Designing an antibody Fv against a NIPSNAP domain-containing protein

The target is a NIPSNAP domain-containing protein: MRPPHRLSRGILVDAISQLRMYTIQEGKMAEWLDGWTRGVLPLRRKFGFRIDGAWIVPDGNRFIWILSYDGPDGFEARDAAYYDSPDRKSMTPDPGPLIEKSENWFVTAAIKNPRVE

The starting Fv, with heavy (HC) and light (LC) chains each numbered sequentially: VH: QVQLQQSGPRLVRPSQTLSLTCAISGDSNSTSRPTWSWIRQSPSRGLEWLGRTYHNGRQINDYAVSVKSRITVNPDTSRNQFTLQLNSVTPEDTALYYCARRSSTQNSGSYRRKYYWGQGTLVTVSS VL: QSALTQPASVSGSPGQSITISCTGTSSNSGYGSYVNWYQQHPDKAPKVLLYESSKRPSGVSSRFSGSKSGNTASLTISGLQAEDQADYHCSSFTDNSPLVFGGGTKLTVL

Computed backbone of the complex, before any changes:
């Protein structure tokens, strides 16, 4: 029995990660969560993004999520392709109008190889 | 100095459509992001939000669940107006109706909000 | 159901400070953090005194201040004056509604 060929780099090599924090329009958090879960999340995955987490900020009408991409075209090019796609343009509910303010940061891991895997 | 002027009938018969107009005068600063709302007030229910309109990539209209099947809000930017239509009214729709505007002005990375209310239109729904 | 609870009435003497509370239920939106306060004199439209719990619009006296703790926002009027006699309302939003109001508080200046 032959050992399996090692094919992978570490999961953090070449991935570009971005934290996004949205202030959601007053009264739109329920619609936002429904639309993000049913539309944004699966479409982002179809485009090759990994979703590292998503949270509601308790002291605000805010939503935080982290997405990563390690494909050869790069994060910014893939992000543009996502927004230009017919599926994003026809998404219901349209996510854009639900966001009052968007703040984004590219982030790097502070912790290597979490042991709880 | 922004002023909101309301107009419309004061008496409406049951089953008819209540129509009110709110006109803005003064400089509606182009850097603001206004939200227009209709709110009513009655002794039995106090202040009650009915609906709003705002633009964020598209024109968005939101309506209170209690009136969603009967209400329409129509902005008219060319006339600096917006209107309320409430269909199939009953005496329970008797109230003082207000239009309201929220604007935000960005100065040096911070937002200042300004709030304007019309003087109100008392509408009686009665035979 | 998204009730904002206010006391029905409060009173104070000229020169005193008084506080009016506005308490929401628990929610993902954190009602106590994003409360607006309004003053309404008889036969007048409401006037916004505070937004986002503590921010004053231009032209509102610094005698009006606001704070929050948990699900409760508070409006404090210092140096109470006769013209402060009015109805006071609070408002907030929920996950599904951009605007809900409290039942109102009648302030009497003795």
């Amino acid at each position: 029995m032959r050992p399996p060929h090692r094919l992978s780099r570490g999961i953090l090599v070449d991935a570009i990660s971005q934290l996004r924090m949205y202030t959601i329009q007053e009264g739109k958090m329920a619609e936002w969560l429904d639309g993000w879960t049913r539309g944004v999340l699966p479409l982002r995955r179809k485009f090759g993004f990994r979703i590292d987490g998503a949270w509601i900020v308790p002291d605000g009408n805010r939503f935080i999520w982290i997405l990563s991409y390690d494909g050869p075209d790069g994060f910014e090019a893939r992000d543009a392709a996502y927004y230009d796609s017919p599926d994003r343009k026809s998404m219901t509910p349209d996510p854009g109008p639900l966001i009052e303010k968007s703040e984004n940061w590219f982030v790097t891991a502070a912790i290597k190889n979490p042991r709880v895997e | 100095q922004v002023q909101l002027q309301q107009s419309g009938p004061r008496l409406v018969r049951p089953s008819q459509t209540l129509s009110l107009t709110c006109a803005i005068s003064g400089d509606s600063n182009s850097t603001s992001r206004p939200t227009w709302s209709w709110i009513r007030q009655s002794p039995s229910r106090g202040l009650e939000w009915l609906g709003r309109t705002y633009h964020n990539g598209r024109q968005i209209n939101d309506y209170a669940v209690s009136v969603k099947s009967r209400i329409t809000v129509n902005p008219d930017t060319s006339r600096n107006q917006f209107t309320l239509q409430l269909n199939s009214v009953t005496p329970e729709d008797t109230a003082l109706y207000y239009c309201a505007r929220r604007s935000s002005t960005q100065n040096s990375g911070s937002y200042r909000r300004k709030y304007y209310w019309g003087q109100g239109t008392l509408v009686t729904v009665s035979s | 159901q998204s009730a904002l609870t206010q006391p029905a009435s409060v009173s104070g003497s000229p020169g005193q400070s008084i506080t009016i509370s506005c308490t929401g239920t628990s929610s993902n939106s954190g009602y106590g953090s994003y409360v607006n306060w309004y003053q309404q004199h008889p036969d007048k439209a409401p006037k916004v005194l505070l937004y986002e719990s503590s921010k004053r619009p231009s032209g509102v006296s610094s005698r009006f201040s606001g704070s929050k703790s948990g699900n409760t926002a508070s409006l404090t009027i210092s140096g109470l004056q006769a013209e402060d006699q009015a109805d006071y309302h609070c408002s907030s939003f929920t996950d599904n509604s951009p605007l809900v109001f409290g039942g109102g508080t009648k302030l009497t200046v003795l």

Every structure and binding outcome here comes from prediction rather than measurement.

1. Computed for HC R52->Y / LC F93->I / LC D95->M / LC N96->L: much weaker binding than the starting baseline. Originally, HC R52 hydrogen-bonds to the target E26 backbone, LC F93 rests against target E26 and N61, and LC D95 pairs backbones with target M29 and A30. LC N96 is peripheral. The variant has no reliable pose, and no single replacement can be blamed.

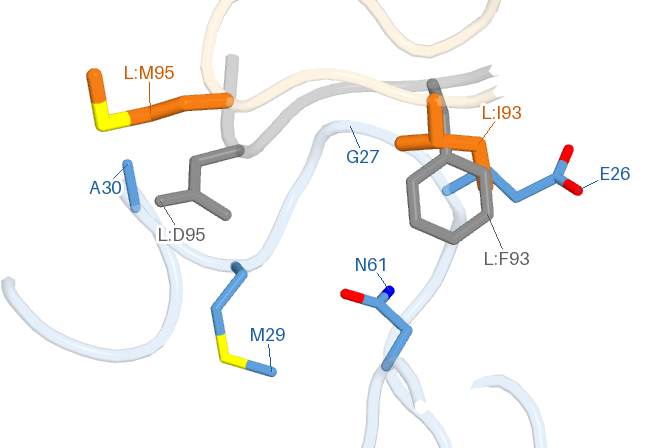
LC D95->M / LC F93->I overlaid on the baseline pose near target E26, M29, A30 and N61, with old side chains gray, new ones orange and target residues blue. Each close-up shows one of several predicted models, with close polar atoms joined by dashes; the text follows the consensus of the predictions, so the two can differ.

2. LC D95->S on the binder leaves predicted binding about flat, so the baseline stays. Serine keeps the hydrogen bonds to target M29 and A30 and the packing against A30. Those bonds join backbone to backbone, which probably makes the carboxylate dispensable.

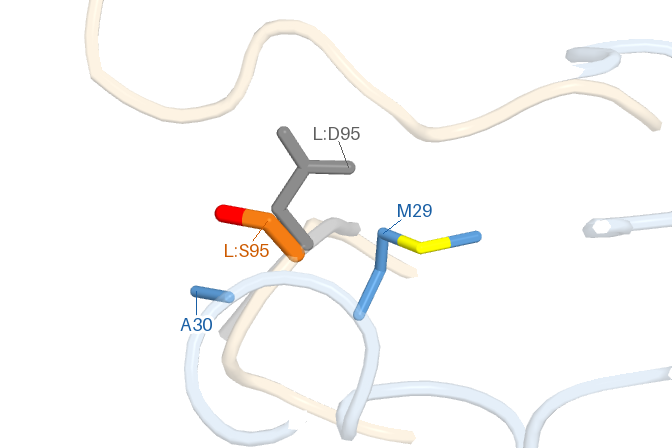
LC D95->S beside target M29 and A30.

3. Between the baseline and the LC F93->W variant, the better predicted binder is the baseline. Phenylalanine lies against target E26 and N61, whereas tryptophan yields no dependable pose. The larger ring may not fit among these neighbors.

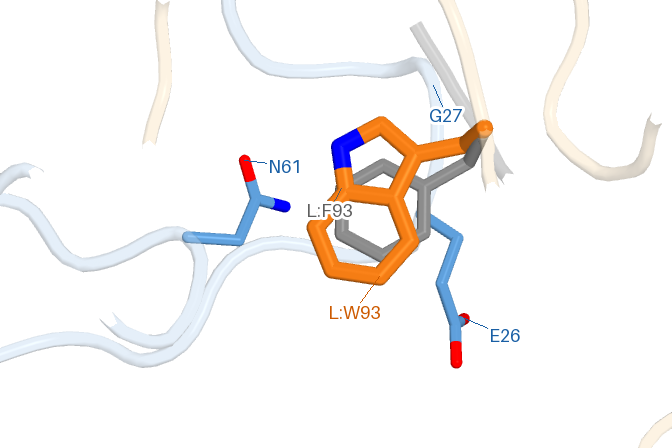
LC F93->W beside target E26, G27 and N61.

4. The HC R102->Y variant should bind far less tightly than the baseline. Arginine forms a salt bridge with target E26, which neutral tyrosine cannot do. Losing that charge pair is a plausible cause, although the new complex is too uncertain to inspect.

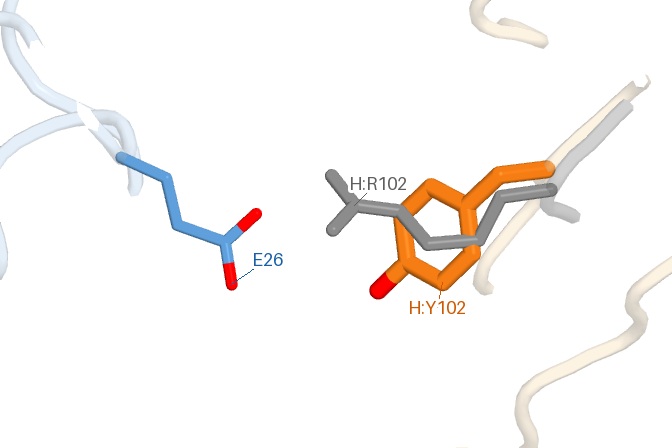
HC R102->Y overlaid on the baseline pose near target E26.

5. Against the baseline, HC R52->E / HC R113->K / LC D95->W / LC S97->N likely loses heavily on binding. No trustworthy pose emerges. Glutamate at HC 52 would put an acid near target E26, and lysine might alter the HC R113 salt bridge to target E100. The LC replacements adjoin target G27, M29 and A30. Any of these could contribute.

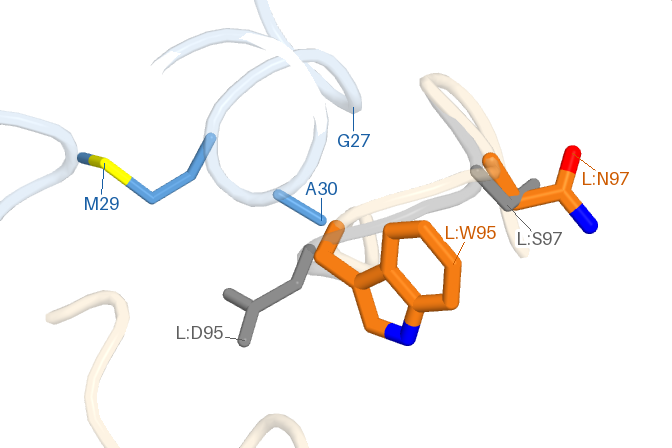
LC D95->W / LC S97->N overlaid on the baseline pose near target G27, M29 and A30.

6. Computed for LC P98->K: much weaker binding than the baseline. This CDR-L3 proline sits against target E26, and the lysine variant cannot be placed reliably. A nearby acid is evidently not enough to favor lysine, perhaps because the long side chain lacks room.

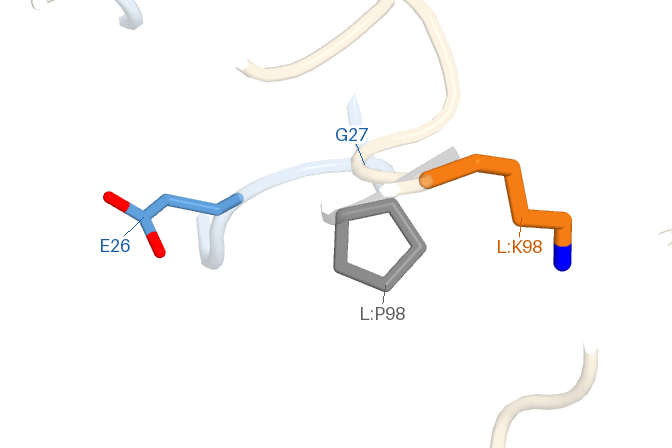
LC P98->K overlaid on the baseline pose near target E26 and G27.

7. With LC S29->T / LC S33->T / LC D95->S / LC P98->V on the binder, predicted binding is about level, and the baseline stands. The pose shifts: LC 95 loses its backbone bonds, LC 98 leaves target E26, and neither threonine makes steady contact. Meanwhile LC Y34 packs against target E26 and LC N36 hydrogen-bonds to it, possibly compensating.

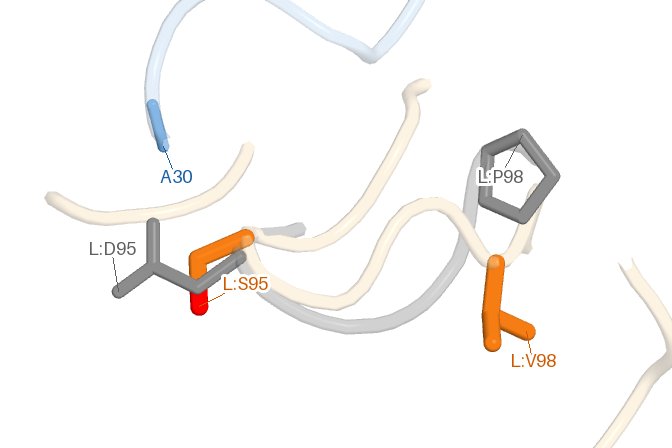
LC D95->S / LC P98->V near target A30, with the old binder overlaid on the new pose.

8. Of the baseline and HC R52->I / HC N56->T / HC R58->W / HC R113->F, the better predicted binder is the baseline, by far. The original residues hydrogen-bond to the target backbone at E26, P97 and I99 and form salt bridges with target D94 and E100. Trading arginines for hydrophobic groups probably suits this acidic surface poorly, but there is no credible pose to check.

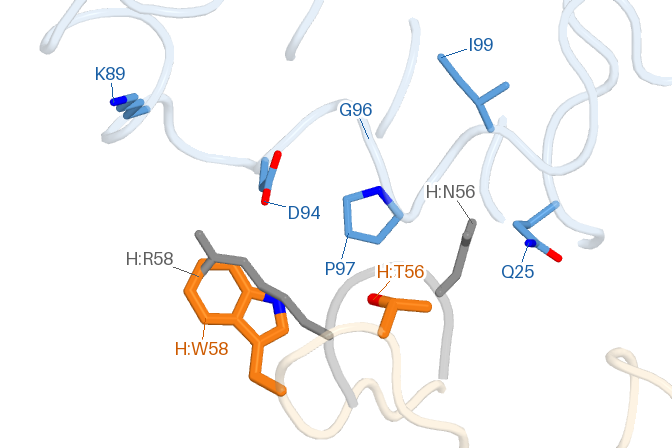
HC N56->T / HC R58->W overlaid on the baseline pose near target D94, P97 and I99.

9. The HC Y54->F variant should bind far more tightly, and it becomes the baseline. Both rings pack against target Q25, so the local contact does not explain the gain. Elsewhere, HC R102 gains a hydrogen bond to target Q25, LC Y34 gains one to target E26, and LC Y31 reaches target L33. Removing the hydroxyl may let the whole interface settle better.

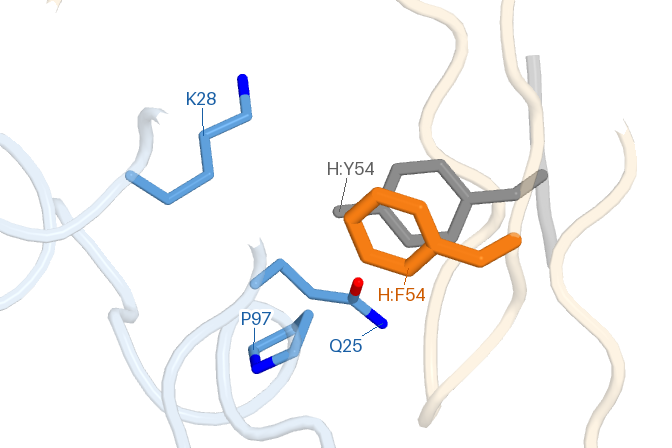
HC Y54->F beside target Q25, K28 and P97.

10. Against this new baseline, LC F93->W likely loses on binding by a wide margin. Phenylalanine still contacts target E26 and N61, and tryptophan again leaves the pose unresolved. Phenylalanine at HC 54 apparently does nothing to accommodate the larger ring.

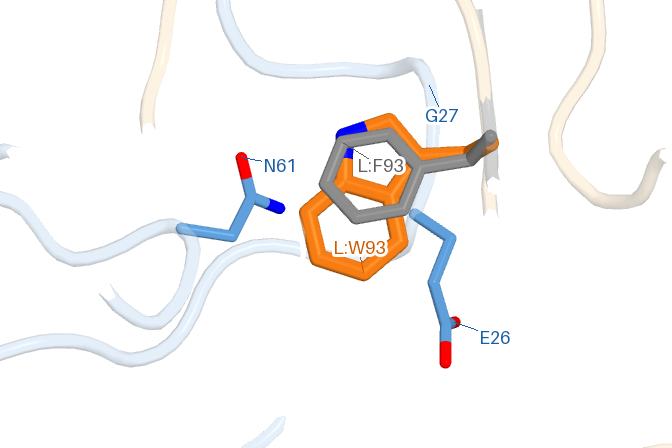
LC F93->W with target E26, G27 and N61.

11. Computed for LC Y31->S / LC G32->P / LC Y34->K / LC P98->D: essentially unaltered binding, so nothing carries forward. LC 31 gives up its packing against target M29, A30, L33 and I56, while LC 34 and LC 98 leave target E26. In the shifted pose, LC P32 and LC K34 engage target P58, and LC N36 hydrogen-bonds to target E26. The gains seem to offset the losses.

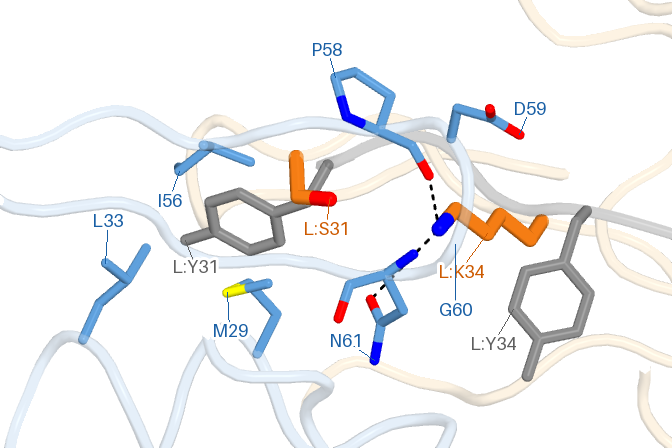
LC Y31->S / LC Y34->K among target M29, L33, I56, P58 and N61.

12. LC Y31->F / LC Y34->S / LC F93->W / LC P98->T on the binder sends predicted binding up, and all four join the baseline. LC F31 keeps the hydrophobic patch of target M29, L33 and I56, and LC W93 lies against target E26 and G27. LC S34 and LC T98 no longer touch target E26, whose salt bridge with HC R52 gives way to one with HC R113. Shrinking LC 34 may make room for the tryptophan that is disfavored alone, though no variant isolates that pairing.

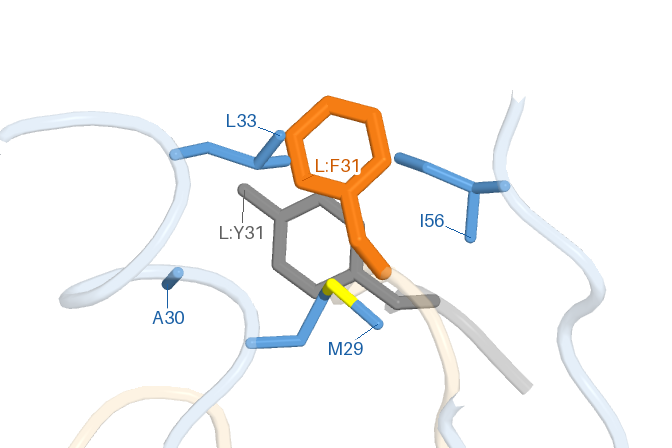
LC Y31->F beside target M29, A30, L33 and I56.

13. Of the baseline and the HC Q106->E variant, neither is predicted to bind better, so glutamine stays. It makes no steady contact, and glutamate only grazes target K101, while LC K68 loses its salt bridge to target D59. This CDR-H3 position looks too peripheral for a useful charge pair.

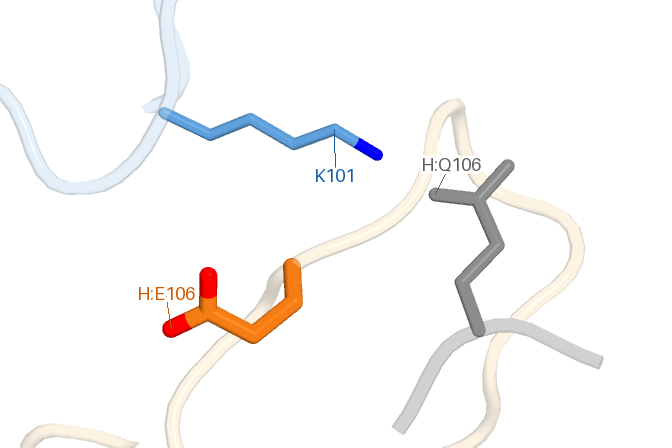
HC Q106->E near target K101, with the old binder overlaid on the new pose.

14. The HC F54->Y / HC S104->T / HC N107->V / LC G32->V variant should bind less tightly than the baseline. HC 54 keeps target Q25 but loses target K28, and HC T35 loses its hydrogen bond to target Q25. HC T104 gains one to target E100, while the valines make little or no contact. Variant 9 makes the restored hydroxyl a suspect, without proving it responsible here.

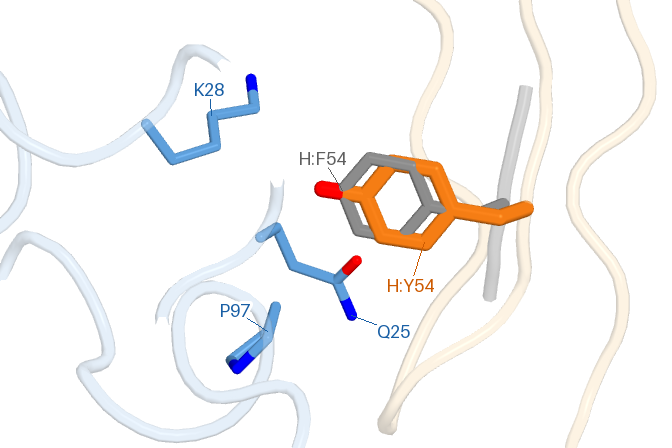
HC F54->Y beside target Q25, K28 and P97.

15. Against the baseline, HC F54->H / LC G32->D / LC E52->T / LC D95->G likely loses badly on binding. The pose moves, with HC H54 hydrogen-bonding to the backbone of target E100 and LC D32 to that of target M29 and A30. However, LC 52 loses its salt bridge to target R62, LC 95 leaves target A30, and HC N56 releases target P97. The new bonds apparently cannot repay those losses.

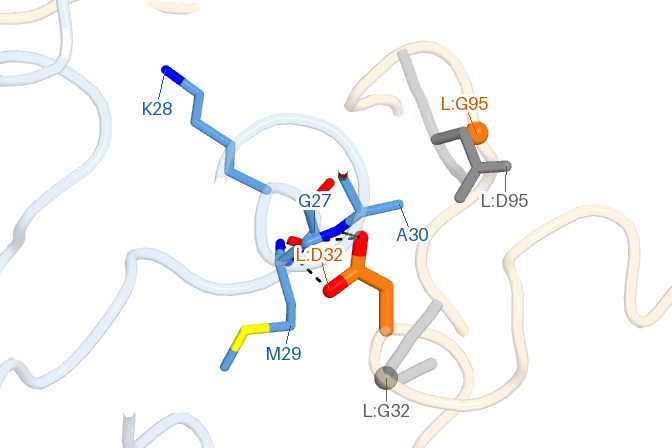
LC G32->D / LC D95->G near target G27, K28, M29 and A30, with the old binder overlaid on the new pose.

16. Computed for HC I60->L / LC S33->T / LC E52->D / LC S97->R: much weaker binding than the baseline. LC S97 hydrogen-bonds to target K28 and the G27 backbone, so arginine could bring crowding and charge repulsion. The shorter aspartate at LC 52 might also miss target R62, while the other two positions only brush the target. Without a reliable pose, these remain guesses.

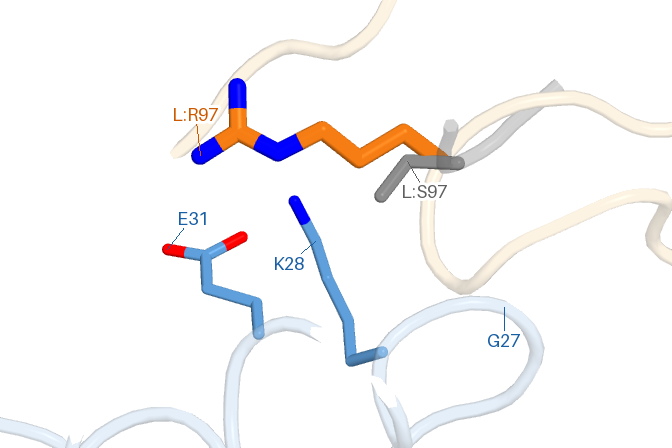
LC S97->R overlaid on the baseline pose near target G27, K28 and E31.

The best design overall is variant 12, carrying HC Y54->F / LC Y31->F / LC Y34->S / LC F93->W / LC P98->T. It is predicted to bind far better than the start, with moderate confidence in the modelled interface.

Its sequence is: VH: QVQLQQSGPRLVRPSQTLSLTCAISGDSNSTSRPTWSWIRQSPSRGLEWLGRTFHNGRQINDYAVSVKSRITVNPDTSRNQFTLQLNSVTPEDTALYYCARRSSTQNSGSYRRKYYWGQGTLVTVSS VL: QSALTQPASVSGSPGQSITISCTGTSSNSGFGSSVNWYQQHPDKAPKVLLYESSKRPSGVSSRFSGSKSGNTASLTISGLQAEDQADYHCSSWTDNSTLVFGGGTKLTVL

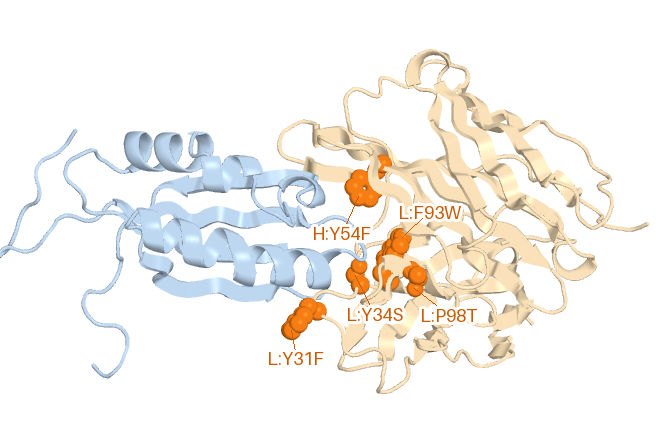
The final complex, with the target pale blue, the binder pale orange and side chains that differ from the start as orange spheres.

For this target, the predictions favor positive charge facing target E26 and E100, supplied by HC R102 and HC R113, with the clearest evidence for HC R102. They favor phenylalanine over tyrosine at HC 54, against target Q25 and K28. LC F31 suits the hydrophobic patch of target M29, L33 and I56, although a variant with serine there holds level in another pose. Tryptophan at LC 93 is favored only alongside the replacements at LC 31, 34 and 98.

The favored design also keeps polar side chains that bond to the target backbone (HC R52, HC N56 and LC S97), plus salt bridges from HC D62, LC E52 and LC K68 to target K28, R62 and D59, respectively. None of these is tested alone. LC 95 tolerates aspartate or serine in the starting design.

The predictions argue against tyrosine at HC 102, lysine at LC 98, enlarging LC 93 by itself, and exchanging several interface arginines for hydrophobic residues at once.